Client: The target is an HPt domain-containing protein: MVKTTYKHIDLNSLRENTFGNIPIEREIMHLFIDMVEDYIAILDKELPNKNWQELYDATHKIKPNVSMFGIYSLESIIVELENSFRNEENLERIEETAYVVLCAFKEIKEEVQLELNSMQNE

The starting nanobody, numbered sequentially along its chain, is: QWQLVESGGGLVQAGGSLRLSCTASGFTSSAMTWGWYRQTAGNEREWVAFISFNDMIAYADSVKGRFTISRDNAKNTVYLQMNSLKPEDTAVYYCATRAMDPGGKTSWGQGTPVTVSS

Consultant: All structures and binding outcomes here are computed predictions, not laboratory measurements.

Client: The binder's D101, in CDR3, has no steady contact with the target. Would you keep the D101T variant or drop it?

Consultant: Either way; predicted binding doesn't shift. Threonine only grazes the target's N17, so the position probably contributes little. The starting design remains the baseline.

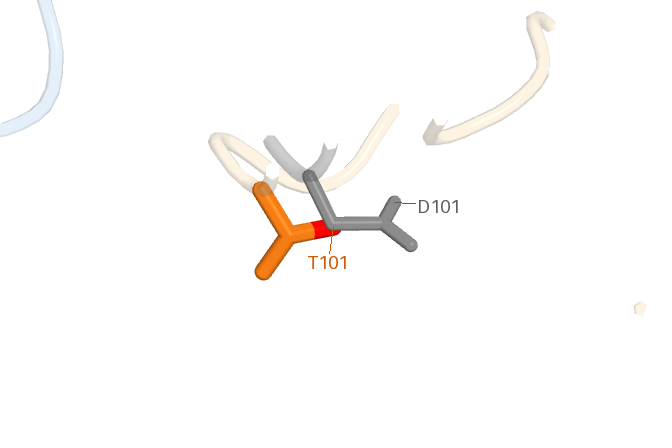
D101T, with no target residue near enough to draw; close-ups show old side chains in gray, new ones in orange and target residues in blue. Each close-up shows one of several predicted models, with close polar atoms joined by dashes; only those that persist from model to model count as bonds in the text.

Client: Nearby, the binder's A99 just brushes the target's N17. After A99F, does the binder bind more or less avidly?

Consultant: Apparently neither; modelled binding looks unchanged. The ring also just brushes that residue, seemingly finding nowhere to bury itself. Alanine stays.

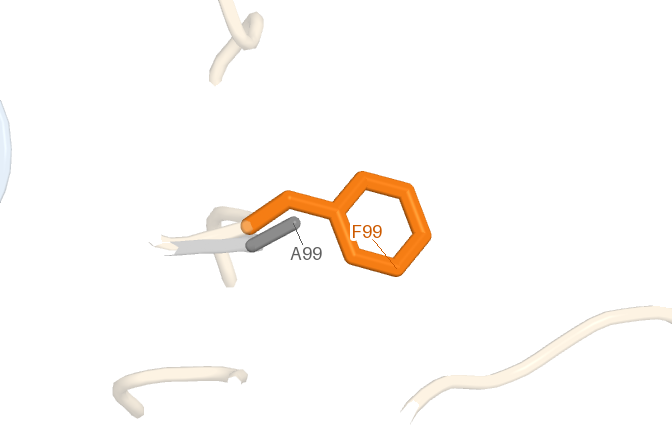
A99F, with no target residue near enough to draw.

Client: M100 in CDR3 rests against the target's N17, S67 and M68. Is M100T expected to enhance or reduce affinity?

Consultant: It is expected to do neither, so the baseline stands. Threonine hardly reaches target N17, and binder T33 loses its hydrogen bond to that residue's backbone. Binder F53 gains contact with target M68, perhaps compensating.

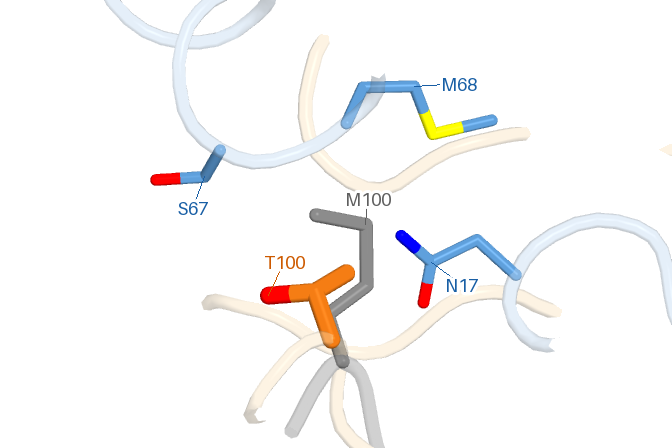
M100T, with target residues N17, S67 and M68.

Client: True or false: M100G, replacing that same methionine, would favor binding relative to the baseline.

Consultant: True, by prediction, and M100G joins the baseline. Glycine gives up much the same contacts as threonine, while binder S52 and F53 both reach target M68 and F53 leaves target P64. Since threonine brings no gain, glycine's flexibility or lack of a side chain may let the loops settle better.

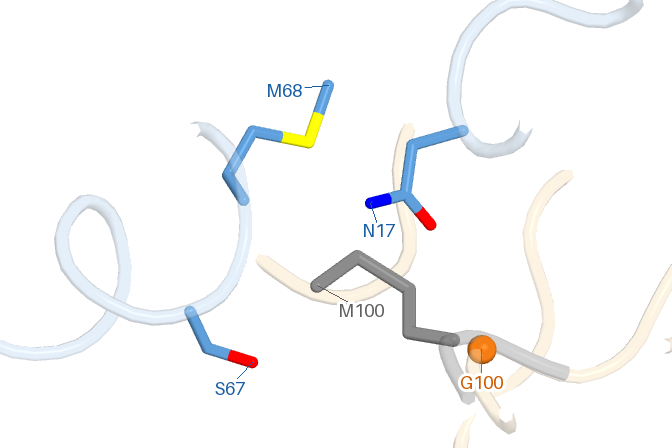
M100G, with target residues N17, S67 and M68.

Client: F53 in CDR2 now leans on the target's M68. Is the F53Y variant a stronger or weaker binder than the baseline?

Consultant: Neither; it is predicted to be about on par. Tyrosine keeps that contact and hydrogen-bonds to the same residue's backbone. Binder W47 gains target E27, but binder S52 loses target M68, so the effects may cancel. Phenylalanine stays.

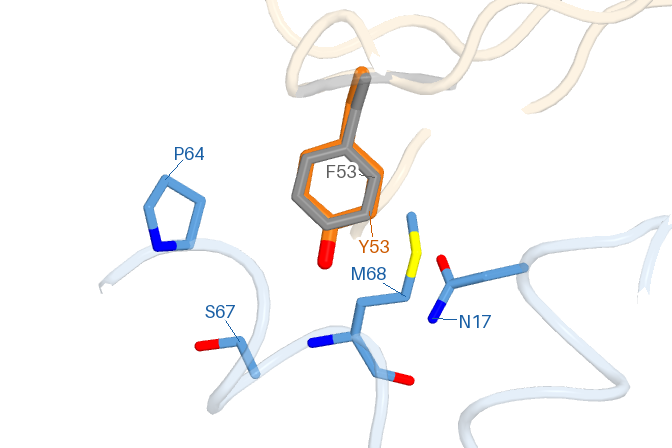
F53Y, with target residues N17, P64, S67 and M68.

Client: I57 in CDR2 only skims the target's L31. Would you keep the I57F variant or drop it?

Consultant: Drop it; predicted binding suffers badly. Phenylalanine skims the same residue, and the contacts don't explain the loss.

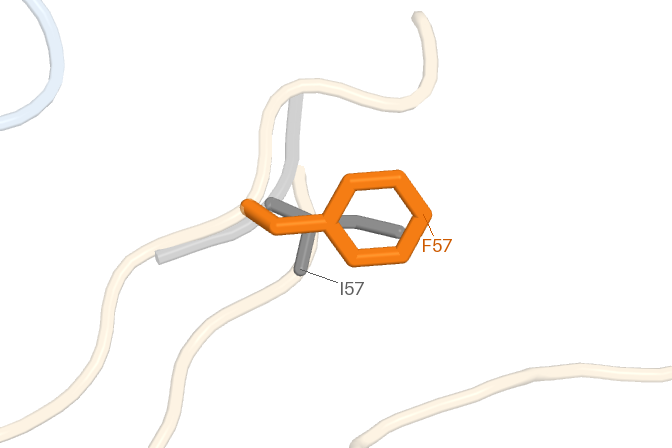
I57F, with no target residue near enough to draw.

Client: T106 in CDR3 lies against the target's F19. After T106I, does the binder bind more or less avidly?

Consultant: Neither, it seems; computed binding holds level. Isoleucine still meets that ring, while binder A96 loses touch with it. A greasier side chain appears to add nothing here, and threonine stays.

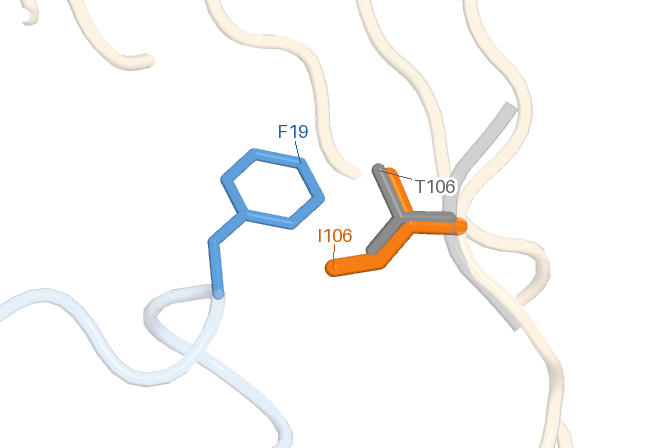
T106I, with target residue F19.

Client: R98 in CDR3 contacts the target's E16 and F19, and hydrogen-bonds to its N17 and the backbone of E16. Is R98N expected to enhance or reduce affinity?

Consultant: Neither is expected, and arginine stays. Asparagine keeps the bond to the target's E16 backbone and the F19 contact. Those may suffice, even though binder A96 loses target F19 and binder G103 loses its backbone bond to target E16.

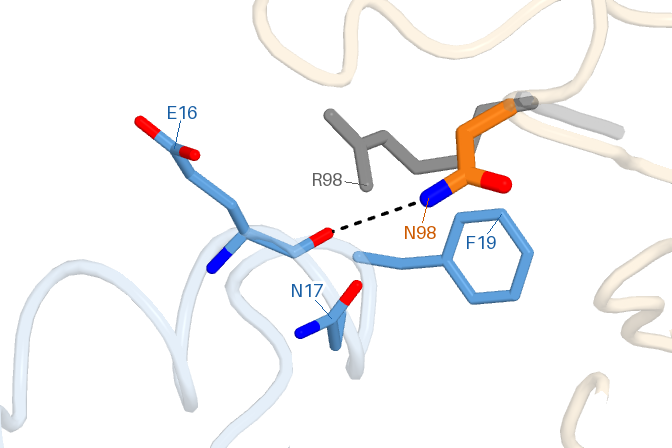
R98N, with target residues E16, N17 and F19.

Client: N54 in CDR2 touches the target's P64 and hydrogen-bonds to its N65. True or false: N54S would favor binding relative to the baseline.

Consultant: True in the prediction, so the baseline becomes N54S/M100G. Serine keeps both interactions and nestles against target N65. Binder F50, F53 and M56 gain contacts with target M68, S67 and N65, respectively. A shorter polar side chain probably lets CDR2 sit closer.

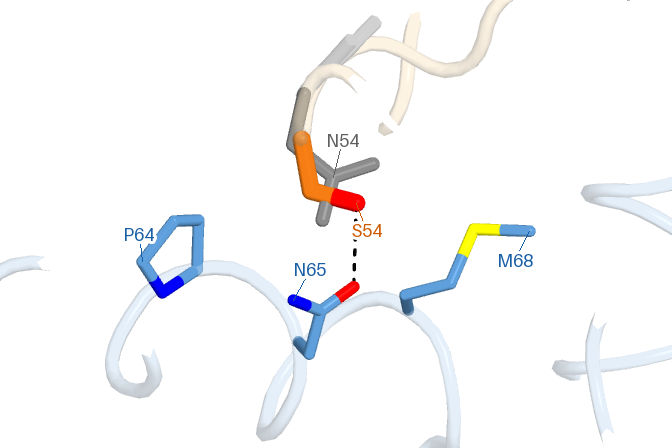
N54S, with target residues P64, N65 and M68.

Client: T33 in CDR1 sits against the target's F19. Is the T33N variant stronger or weaker than the baseline?

Consultant: Stronger, as modelled, making the baseline T33N/N54S/M100G. Asparagine keeps that contact, lies against target N17 and hydrogen-bonds to both its backbone and its side chain. An amide can both donate and accept hydrogen bonds, and this pairing likely outweighs binder R98 losing its own bond to that residue.

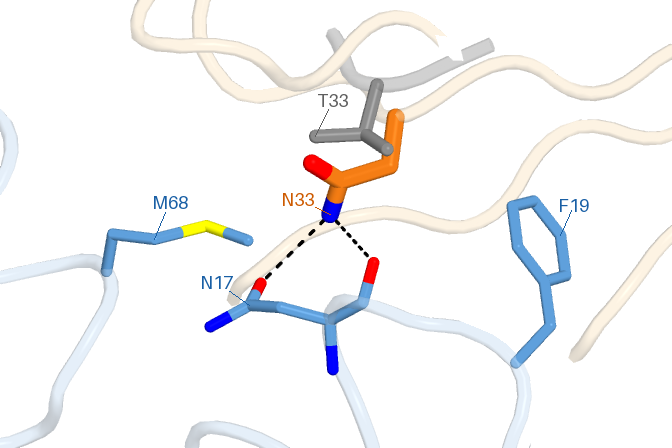
T33N, with target residues N17, F19 and M68.

Client: The binder's N33 now holds the target's N17 and touches its F19. Would you keep the N33L variant or drop it?

Consultant: Drop it; predicted binding falls sharply. Leucine touches target N17, F19 and M68, but both hydrogen bonds vanish. Binder F50 also loses target N17 and T18. Leucine is close to asparagine in size, which suggests that filling the space is not enough without the polar group.

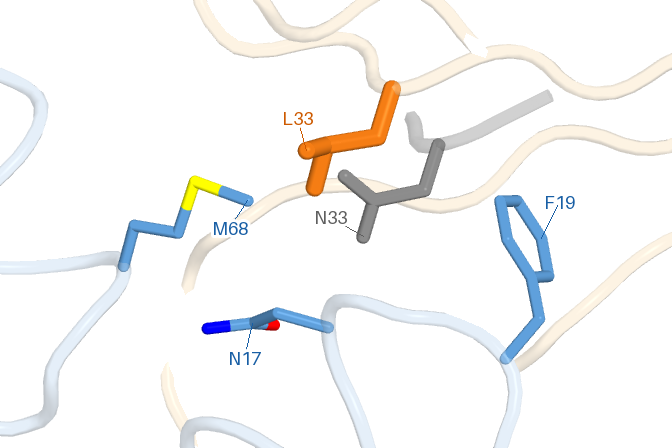
N33L, with target residues N17, F19 and M68.

Client: S54 in CDR2 meets the target's P64 and hydrogen-bonds to its N65. After S54F, does the binder bind more or less avidly?

Consultant: Less avidly, the prediction suggests, so serine stays. The ring touches target P64, N65 and M68 but cannot make the hydrogen bond. Binder N33 and F50 lose packing against target N17, and binder S52 loses target M68, as though the bulk nudges the surfaces apart.

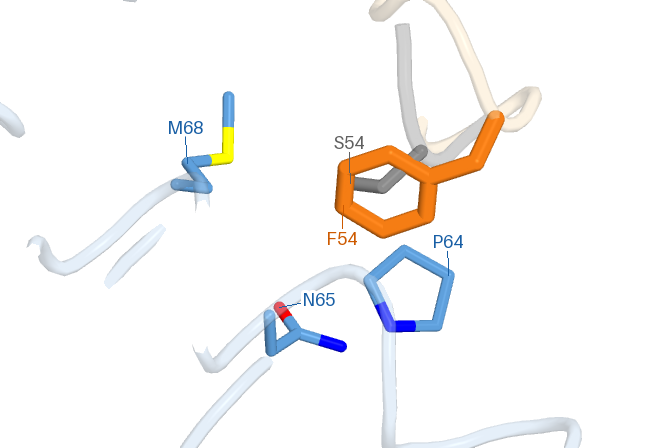
S54F, with target residues P64, N65 and M68.

Client: The binder's R98 still bonds to the target's E16 backbone and lies along its E16 and F19. Is R98W expected to enhance or reduce affinity?

Consultant: It is expected to reduce it greatly, so the baseline holds. Tryptophan bonds to the backbones of target E16 and N17 and touches target F19, but binder N33, F50 and A96 all lose that ring. The bulky indole probably disrupts the pocket around it.

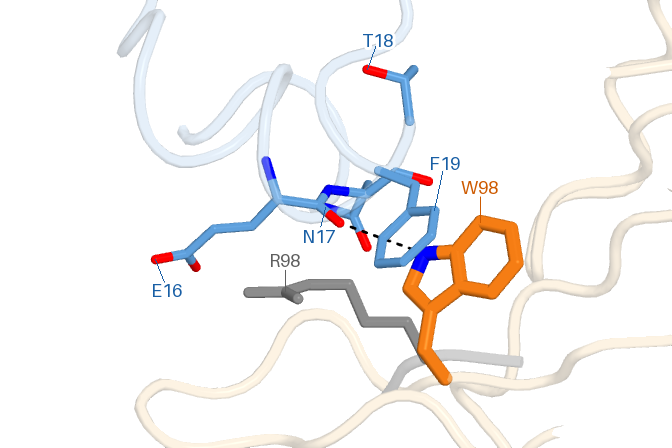
R98W, with target residues E16, N17, T18 and F19.

Client: True or false: R98K, replacing that same arginine, would favor binding relative to the baseline.

Consultant: False; predicted binding is unaffected, and arginine stays. Lysine keeps the backbone bond and the contact with target F19, and adds a salt bridge to target E16. Charge pairs must pay for shedding water, which may be why this one brings no gain.

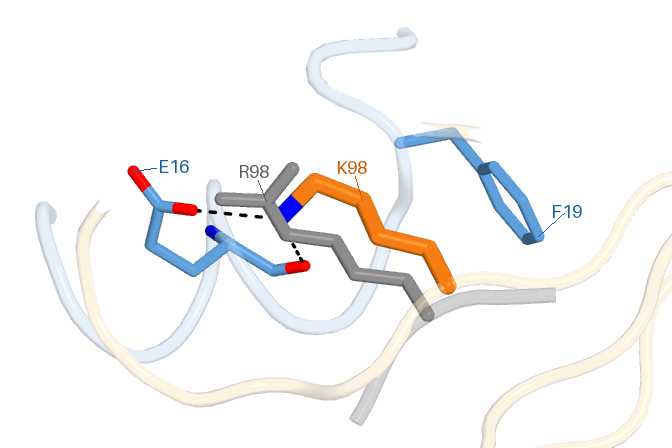
R98K, with target residues E16 and F19.

Client: F50 in CDR2 contacts the target's N17, T18, F19, I24, I28 and M68. Is the F50L variant stronger or weaker than the baseline?

Consultant: Weaker, by prediction, so phenylalanine stays. Leucine retains only target F19, I24 and I28, and binder N33 loses its bond to the target's N17 backbone. The broad aromatic ring seems to span a patch that leucine cannot cover.

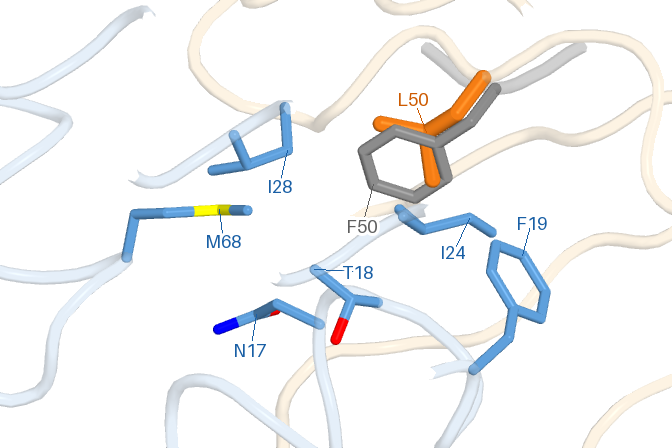
F50L, with target residues N17, T18, F19, I24, I28 and M68.

Client: G35 in CDR1 scarcely reaches the target's F19. Would you keep the G35Y variant or drop it?

Consultant: Drop it; computed binding suffers severely. Tyrosine touches target N17, T18, F19 and I24 and bonds to the N17 backbone, while binder Y37 gains target F19. But binder N33 loses its bond to that backbone, and both it and binder F50 lose target F19. The new contacts apparently displace better ones.

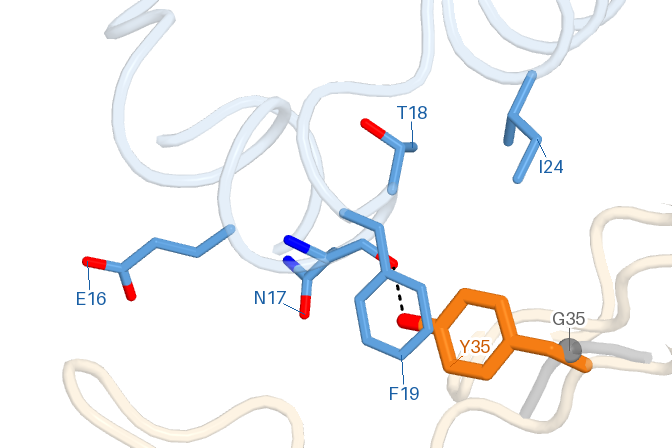
G35Y, with target residues E16, N17, T18, F19 and I24.

Client: N33 in CDR1 bonds to the target's N17 and rests on its N17 and F19. After N33P, does the binder bind more or less avidly?

Consultant: Far less avidly, as modelled, so asparagine stays. Proline keeps only the contact with target F19, which binder A96 loses. As with leucine, the missing hydrogen bonds are a likely cause, and proline may also strain the backbone.

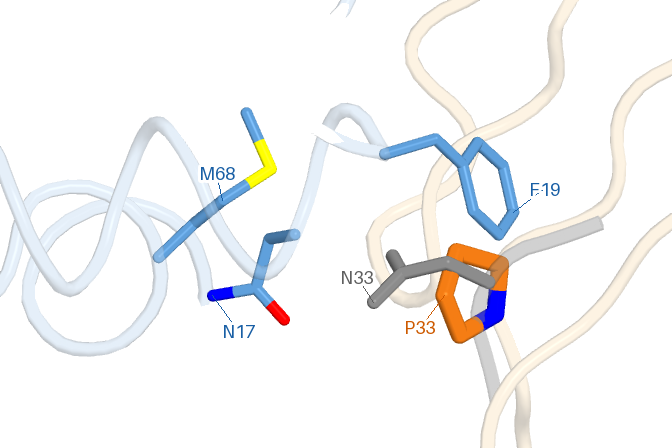
N33P, with target residues N17, F19 and M68.

Client: Which variant is best overall?

Consultant: T33N/N54S/M100G, which is predicted to bind far better than the start, with a confidently modelled interface. Its sequence is: QWQLVESGGGLVQAGGSLRLSCTASGFTSSAMNWGWYRQTAGNEREWVAFISFSDMIAYADSVKGRFTISRDNAKNTVYLQMNSLKPEDTAVYYCATRAGDPGGKTSWGQGTPVTVSS

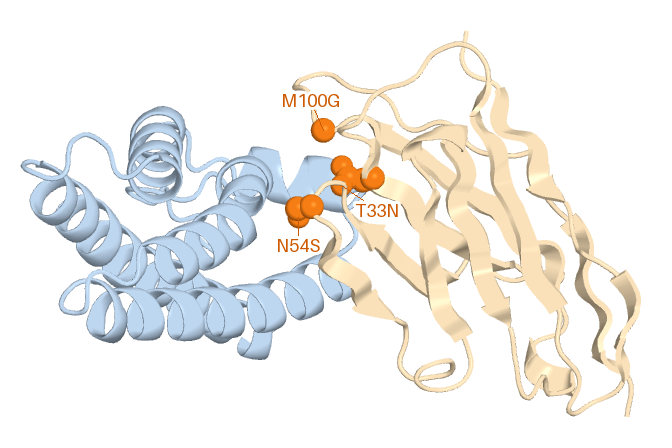
The whole final complex, with the target pale blue, the binder pale orange and the side chains that differ from the start as orange spheres.

Client: What does this target want from a binder?

Consultant: The predictions favor a snug pocket around the target's F19, formed by binder N33, F50, A96, R98 and T106. On the binder, position 33 does best with an amide that hydrogen-bonds to target N17, and position 50 with an aromatic ring that also reaches target I24, I28 and M68. Position 98 accepts arginine, lysine or asparagine, each bonding to the target's E16 backbone, so its charge seems optional.

They also favor small binder residues facing the target's P64 to M68 stretch: serine at 54, bonding to target N65, and glycine at 100. Binder W47 and M56 cover hydrophobic target surface, and binder K64 forms a salt bridge with target E27, though no variant tests these.

They disfavor bulky aromatics at binder positions 35, 54, 57 and 98, leucine or proline at 33, and leucine at 50. Extra contacts at one position are a poor bargain when they cost its neighbors their hold on the target's N17 and F19.